User: The target is riboflavin kinase from Devosia riboflavina: MGIRLSGCVIHGDKRGRKLGFPTANLSIAPGVELPPDGVYSCIVWLPGQTTHHGATASVGNNPTFDDVKERRVEIYIHDFDGTLYGHELNICLLTRLRDMRRFSGLDDLTGQTERDVAQSRAMLAHHALTGLLP

The starting antibody Fv, numbered sequentially along each chain, is: VH: QVQLVQSGAEVKKPGASVKVSCKASGYTFTDYFMNWMRQAPGQGLEWMGKINPTYSGTTYADKFQGRVTFTLDTSISTAYMELSRLRSDDTAVYYCAREGNYEQYFDYWGQGTLVTVSS VL: DVVMTQSPLSLPVTLGQPASISCRSSQSLLHRYGKTYLHWYLQKPGQSPQLLIYLGSNRASGVPDRFSGSGSGTDFTLKISRVEAEDVGVYYCMQALHYPYTFGQGTKLEIK

Computed backbone of the complex, before any changes:
């Protein structure tokens, strides 16, 4: 059914909010195995809720200083524009949409984000995910 | 309030490396990209690249790809720029700058660090 | 790379008179969501650059209203309605829509 993860929302780059894709950055515990880097269609449960939201997630590496590799998941929760800093989220990564890539500028990034979200929504519309619990 | 304080001037020989630090205060370090620029004596500004202190990594200007490395120490709110295989035309003042307000402008700049490369 | 071309490169101005600086981009700076990613900076003698105008026409915090930015697409103008002694320095336009970010050559404003 997908890969289940949880993490604490940390402070992060707020660029997505200005571009209309507010994101939550999750810090994943050391030692948790993450799937291959890429962009994923996923679902997320907000704090205290048992119903889920559709989402689009990026899985990637961060630079580290201390030999500790910190992996983070950046999540755009569809149709949600709130703040979750300091809360723990539960997510389920469903379908890998594409590899990570470099962008030539902001138009390129924005256009790709639009396509990713559209593809994520389409994938989620085909899944019978009603009633799934965290 | 917002302050970016850079390390002191450096004199290097060709072929060496230099690492410039940029310590941030007065804001949440992980909320903003850090950018690096340089300015050769009597010349204009040149963007070297930027680093996301939280997640999405680095973007280097192609001119510096393979010679420059950006790193961070988030525990002390400090960004670093390392430039290797220095040449005399790398002599410049190097600046860090915060990319502010999600709109890709630089609202706060460090005081600059002069790096002189001479034989 | 996007080429940013400023004119003039040297601008002597009589104190109290207006000044105008042109900046041209080799590519459009209009983002698909309608914002224009053109910024202006001033570098006063011996100082770091400071932000003056962002997104074409917005004044940064603390910038006097005698500074204004205008333009669209590829052609942009910075105006100073009445030059003061503290305005001396080098003015740079910068585009931030395309990687790498690029600056104009700079316009050195001096009091005549």
């Amino acid at each position: 059914m997908g890969i289940r993860l949880s993490g604490c929302v940390i402070h992060g780059d707020k660029r997505g909010r200005k571009l209309g894709f507010p994101t939550a950055n999750l810090s994943i515990a050391p030692g948790v195995e993450l799937p291959p880097d890429g962009v994923y269609s996923c679902i997320v449960w907000l704090p205290g809720q048992t119903t889920h939201h559709g989402a689009t997630a990026s899985v990637g590496n961060n630079p580290t200083f201390d030999d500790v590799k910190e992996r983070r998941v950046e999540i755009y929760i569809h149709d949600f524009d709130g703040t979750l800093y300091g809360h723990e989220l539960n997510i389920c990564l469903l379908t890998r949409l594409r590899d990570m890539r470099r962008f030539s500028g902001l138009d390129d990034l924005t256009g790709q984000t639009e396509r990713d979200v559209a593809q994520s929504r389409a994938m989620l519309a085909h899944h019978a995910l009603t009633g799934l619990l965290p | 309030q917002v302050q970016l304080v850079q390390s002191g001037a450096e004199v290097k020989k060709p072929g060496a490396s230099v690492k410039v630090s940029c310590k941030a205060s007065g804001y949440t370090f992980t909320d903003y990209f850090m950018n690096w620029m340089r300015q050769a004596p009597g010349q204009g500004l040149e963007w070297m690249g930027k680093i996301n202190p939280t997640y999405s990594g680095t973007t280097y200007a192609d001119k510096f790809q393979g010679r420059v490395t950006f790193t961070l120490d988030t525990s002390i709110s400090t960004a670093y720029m390392e430039l290797s295989r220095l040449r005399s035309d790398d002599t410049a003042v190097y600046y860090c700058a915060r990319e502010g307000n999600y709109e890709q402008y630089f609202d706060y700049w460090g005081q600059g660090t002069l790096v002189t490369v001479s034989s | 790379d996007v080429v940013m071309t400023q004119s003039p490169l040297s601008l002597p101005v009589t104190l109290g008179q207006p000044a105008s600086i042109s900046c041209r981009s080799s590519q459009s700076l209009l983002h698909r969501y309608g914002k224009t990613y053109l910024h202006w900076y001033l570098q006063k003698p011996g100082q770091s650059p400071q932000l003056l105008i962002y997104l074409g026409s917005n004044r940064a915090s603390g910038v006097p209203d005698r500074f204004s930015g205008s333009g669209s697409g590829t052609d942009f103008t910075l105006k100073i309605s009445r030059v003061e002694a503290e305005d001396v320095g080098v003015y740079y336009c910068m585009q931030a829509l395309h990687y790498p970010y690029t600056f104009g050559q700079g316009t050195k404003l001096e009091i005549k």

Advisor: All structures and outcomes here are predictions, so experiments might show something different.

User: What happens with VH Phe33Tyr/VH Tyr55His/VL Tyr99Trp?

Advisor: The variant ranks better and becomes the parent. VH Tyr33 adds a hydrogen bond to target Arg15. VH His55 trades packing around target Gly60 for contact with Arg72 and a hydrogen bond to Glu74. The larger VL Trp99 keeps its contacts with target Phe103 to Gly105 and also reaches Leu106 and Leu109. With three substitutions and a shifted pose, none can take the credit alone.

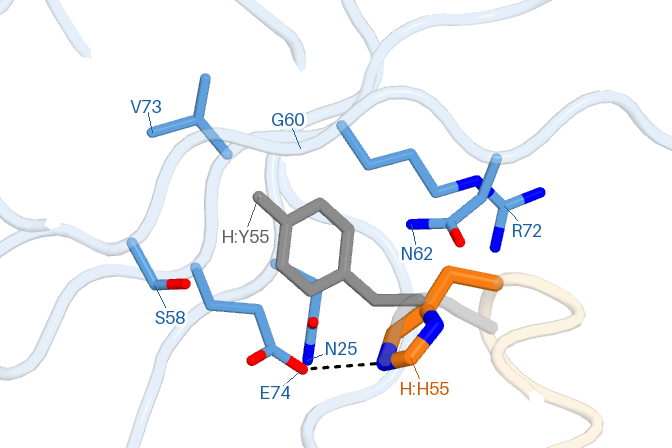
VH Tyr55His near target Asn62, Arg72 and Glu74, with the old side chain gray, the new one orange and target residues blue. In every panel, a dashed line is a polar contact in that particular model; the discussion ignores those that don't recur across predictions.

User: And VH Asp31Tyr?

Advisor: Predicted affinity is lower, so the parent stays. A salt bridge to target Lys14 gives way to ring packing against His11, and the pose moves. Lost charge, added bulk or both may be responsible.

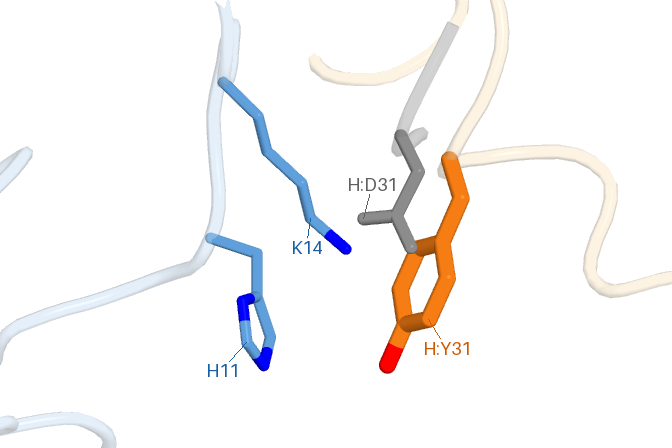
VH Asp31Tyr beside target His11 and Lys14.

User: How does VH Tyr33Phe/VL His31Asn/VL Trp99Tyr fare?

Advisor: It ranks far worse and is dropped. No reliable pose emerges, so the new contacts are unknown. In the parent, VL His31 lies against target Leu106, Asp107 and Thr110, hydrogen bonding to the threonine. The other two substitutions restore starting residues, which casts suspicion on losing the histidine.

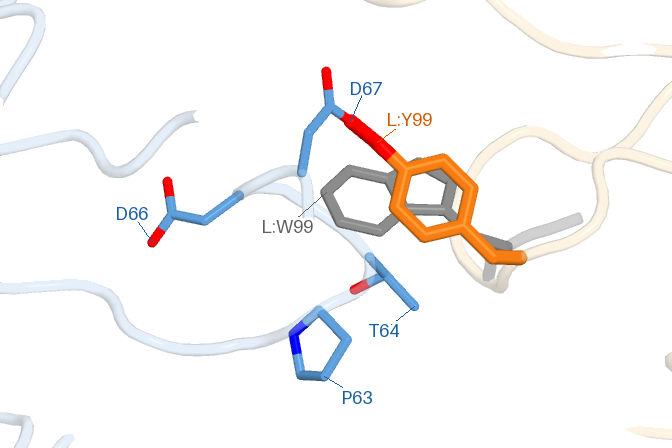
VL Trp99Tyr, with the parent overlaid on the new pose, near target Pro63, Thr64, Asp66 and Asp67.

User: What about VL His31Phe/Trp99Tyr?

Advisor: This ranks far worse too, and the parent is kept. Again the binder cannot be placed with confidence. Phenylalanine offers a ring but cannot make histidine's hydrogen bond, a plausible cost that this trial cannot separate from losing the tryptophan.

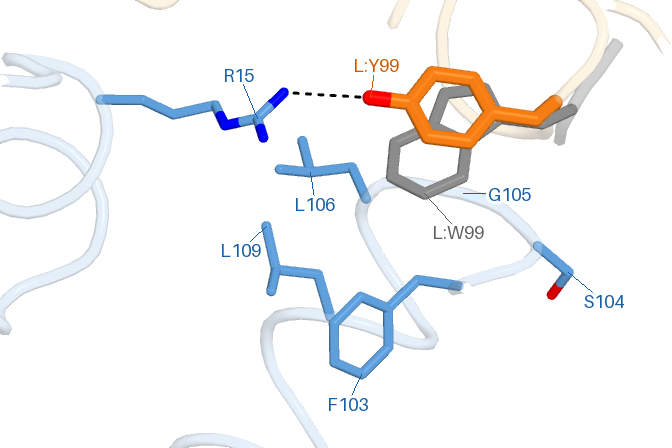
VL Trp99Tyr with target Phe103 to Leu106 and Leu109.

User: What does VL His98Phe do?

Advisor: Predicted affinity is higher, and the substitution is carried forward. Either ring at this CDR-L3 position only grazes target Ser104 and Gly105. Neighboring VL Leu97 gains contact with target Asp107, but the direct contacts do not explain the improvement.

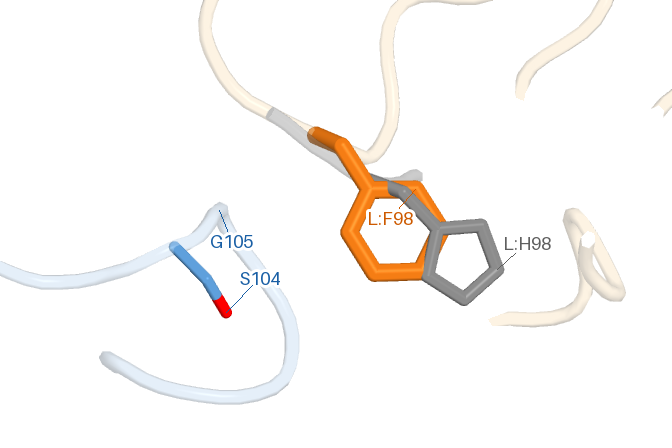
VL His98Phe beside target Ser104 and Gly105.

User: And VL Tyr33Ile?

Advisor: It ranks far worse and is discarded. The CDR-L1 tyrosine rests against target Leu19, Thr110 and Glu114 and hydrogen bonds to the glutamate, whereas isoleucine merely brushes Lys18 and Leu19. VL Arg32 also loses hydrogen bonds to target Asp107. The ring's reach and hydroxyl probably help seat this loop.

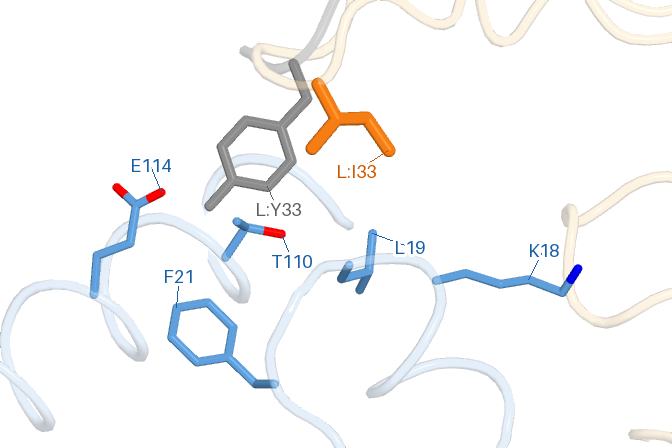
VL Tyr33Ile among target Lys18, Leu19, Thr110 and Glu114.

User: What comes of VH Glu103Trp?

Advisor: Predicted affinity is lower, so glutamate stays. Tryptophan lies along target Lys18 but gives up the salt bridge to it, suggesting that charge pairing suits this CDR-H3 position better than bulk.

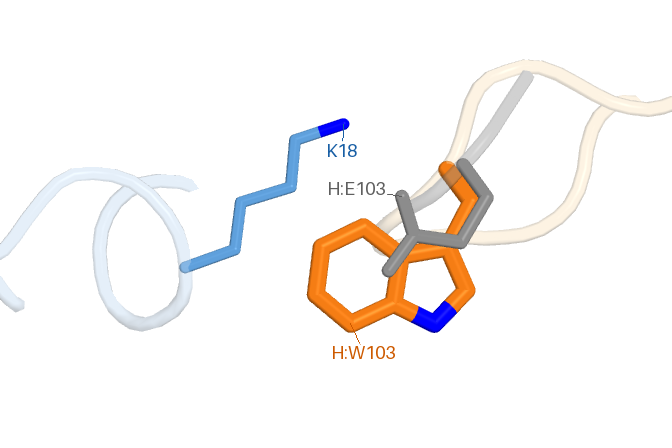
VH Glu103Trp next to target Lys18.

User: How about VH Asn101Asp?

Advisor: This ranks better and becomes the parent. Asparagine has no consistent target contact, while aspartate hydrogen bonds through its backbone to target Lys18. Its negative charge probably complements the target's basic Lys14, Arg15 and Lys18.

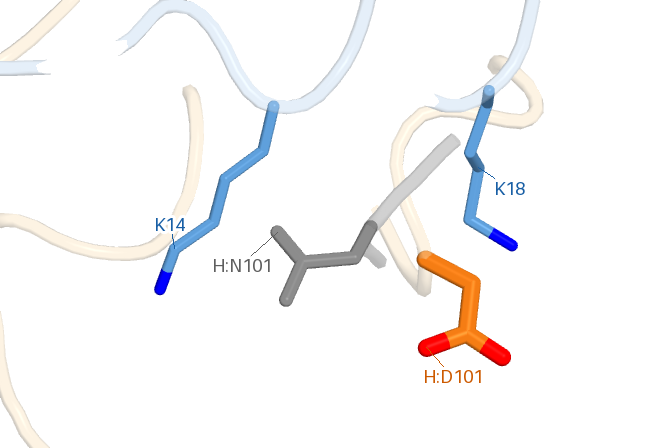
VH Asn101Asp with target Lys14 and Lys18.

User: What happens with VH Asp31Gln?

Advisor: The ranking is essentially unchanged, and aspartate is retained. Glutamine loses the salt bridge to target Lys14 and finds no lasting partner, though VH Tyr33 gains contacts with target Asp13. The bridge thus seems dispensable, so tyrosine's earlier cost may owe more to bulk.

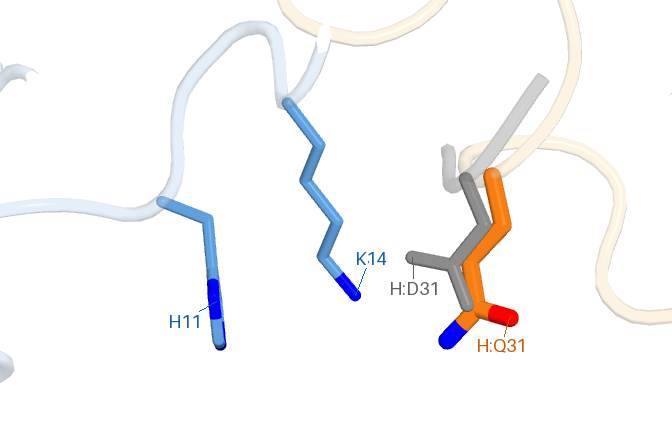
VH Asp31Gln near target His11 and Lys14.

User: And VH Lys50Glu?

Advisor: Predicted affinity is about the same, so the parent stands. The CDR-H2 lysine sits near the like charge of target Arg15, and glutamate forms a salt bridge instead. Losses elsewhere, including the hydrogen bond from VH Asp101 to target Lys18, may offset that.

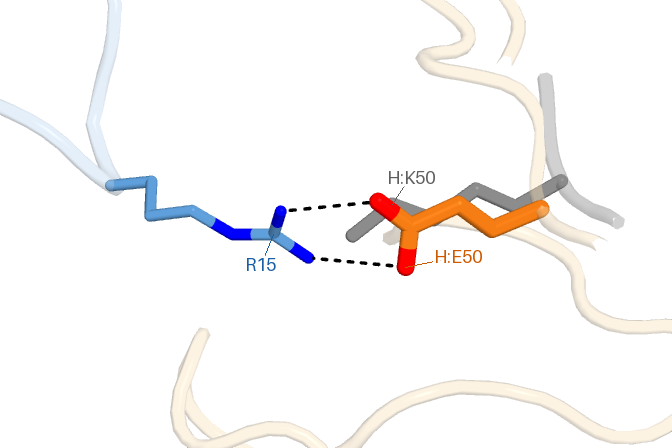
VH Lys50Glu facing target Arg15.

User: What about VH Lys50Met?

Advisor: It ranks about level with the parent and is not kept. Methionine removes the like charge but scarcely reaches target Arg15, so relieving repulsion appears insufficient.

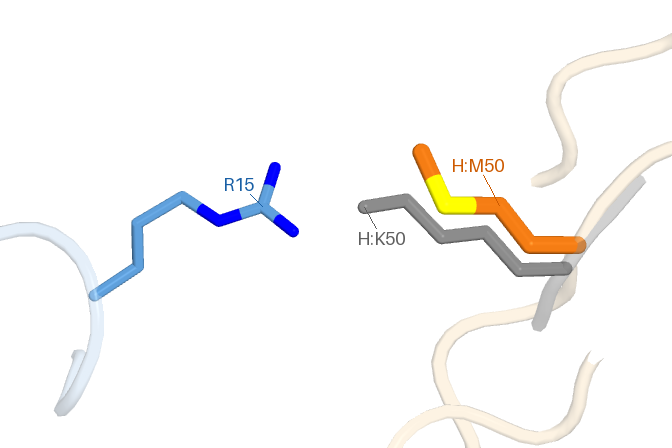
VH Lys50Met near target Arg15.

User: And VH Lys50Gln?

Advisor: Predicted affinity is slightly higher, making this the parent. Glutamine hydrogen bonds to target Arg15, which also gains a salt bridge with VH Glu99. A neutral polar partner may suit the arginine, though the contacts do not clearly explain why it edges ahead when glutamate does not.

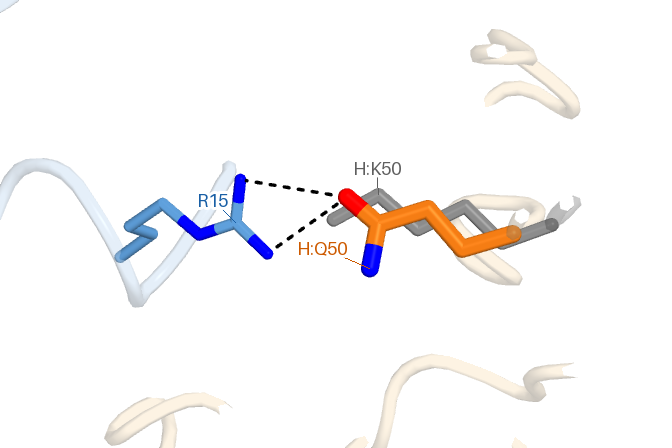
VH Lys50Gln beside target Arg15.

User: How does VH Gly57Leu fare?

Advisor: The ranking hardly moves, and glycine stays. Glycine only skims target Asn62, while leucine meets Val68 and VH Thr58 gains hydrogen bonds to target Asp67. Contacts lost elsewhere, with target Asp13, Leu19 and Leu106, may cancel the benefit.

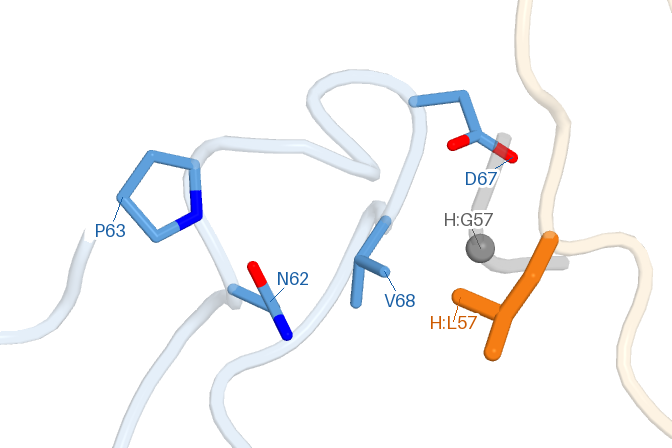
VH Gly57Leu with target Asn62, Pro63, Asp67 and Val68.

User: What does VH Tyr33Ser do?

Advisor: Predicted affinity is similar, and the parent is retained. Serine gives up the hydrogen bond to target Asp13 and the packing against Asp13 and Arg15. New backbone hydrogen bonds from VH His55 and VH Asp101 may compensate.

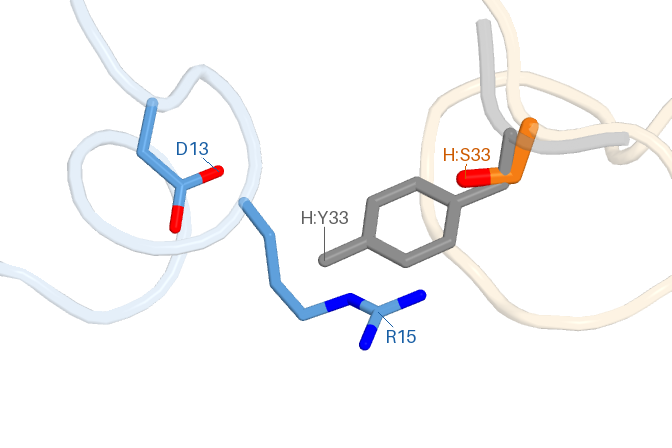
VH Tyr33Ser near target Asp13 and Arg15.

User: Which design ranks best overall?

Advisor: The one carrying VH Phe33Tyr/Lys50Gln/Tyr55His/Asn101Asp and VL His98Phe/Tyr99Trp, which ranks far better than the start and has a confidently predicted interface: VH: QVQLVQSGAEVKKPGASVKVSCKASGYTFTDYYMNWMRQAPGQGLEWMGQINPTHSGTTYADKFQGRVTFTLDTSISTAYMELSRLRSDDTAVYYCAREGDYEQYFDYWGQGTLVTVSS VL: DVVMTQSPLSLPVTLGQPASISCRSSQSLLHRYGKTYLHWYLQKPGQSPQLLIYLGSNRASGVPDRFSGSGSGTDFTLKISRVEAEDVGVYYCMQALFWPYTFGQGTKLEIK

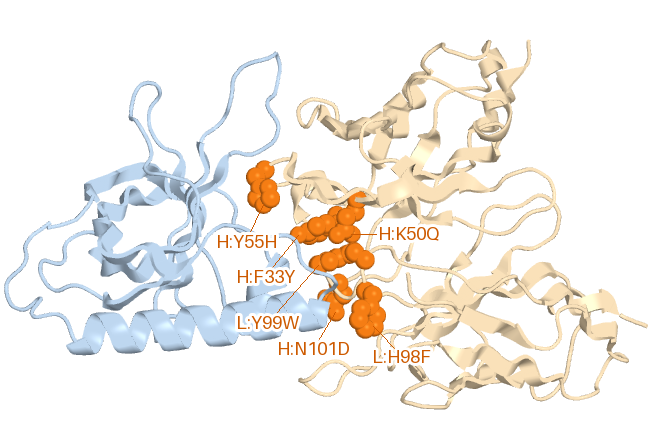
The whole final complex, with the target pale blue, the binder pale orange and side chains that differ from the start as orange spheres.

User: What does this target want from a binder?

Advisor: The predictions favor aromatic side chains along target Phe103 to Glu114. The clearest case is VL Tyr33, which both packs and hydrogen bonds. VL His31 and VL Trp99 also appear useful, although their evidence comes from combined substitutions, and VL Phe98 is preferred for unclear reasons.

Facing the target's basic patch, they favor acidic VH Asp101 and VH Glu103, both paired with target Lys18 in the final design. VH Glu99 pairs with target Arg15, beside which neutral, polar VH Gln50 has a slight edge.

VH positions 33 and 57 look more tolerant. The predictions argue against large aromatics at VH 31 or 103, isoleucine at VL 33, and replacing VL His31 and VL Trp99 together.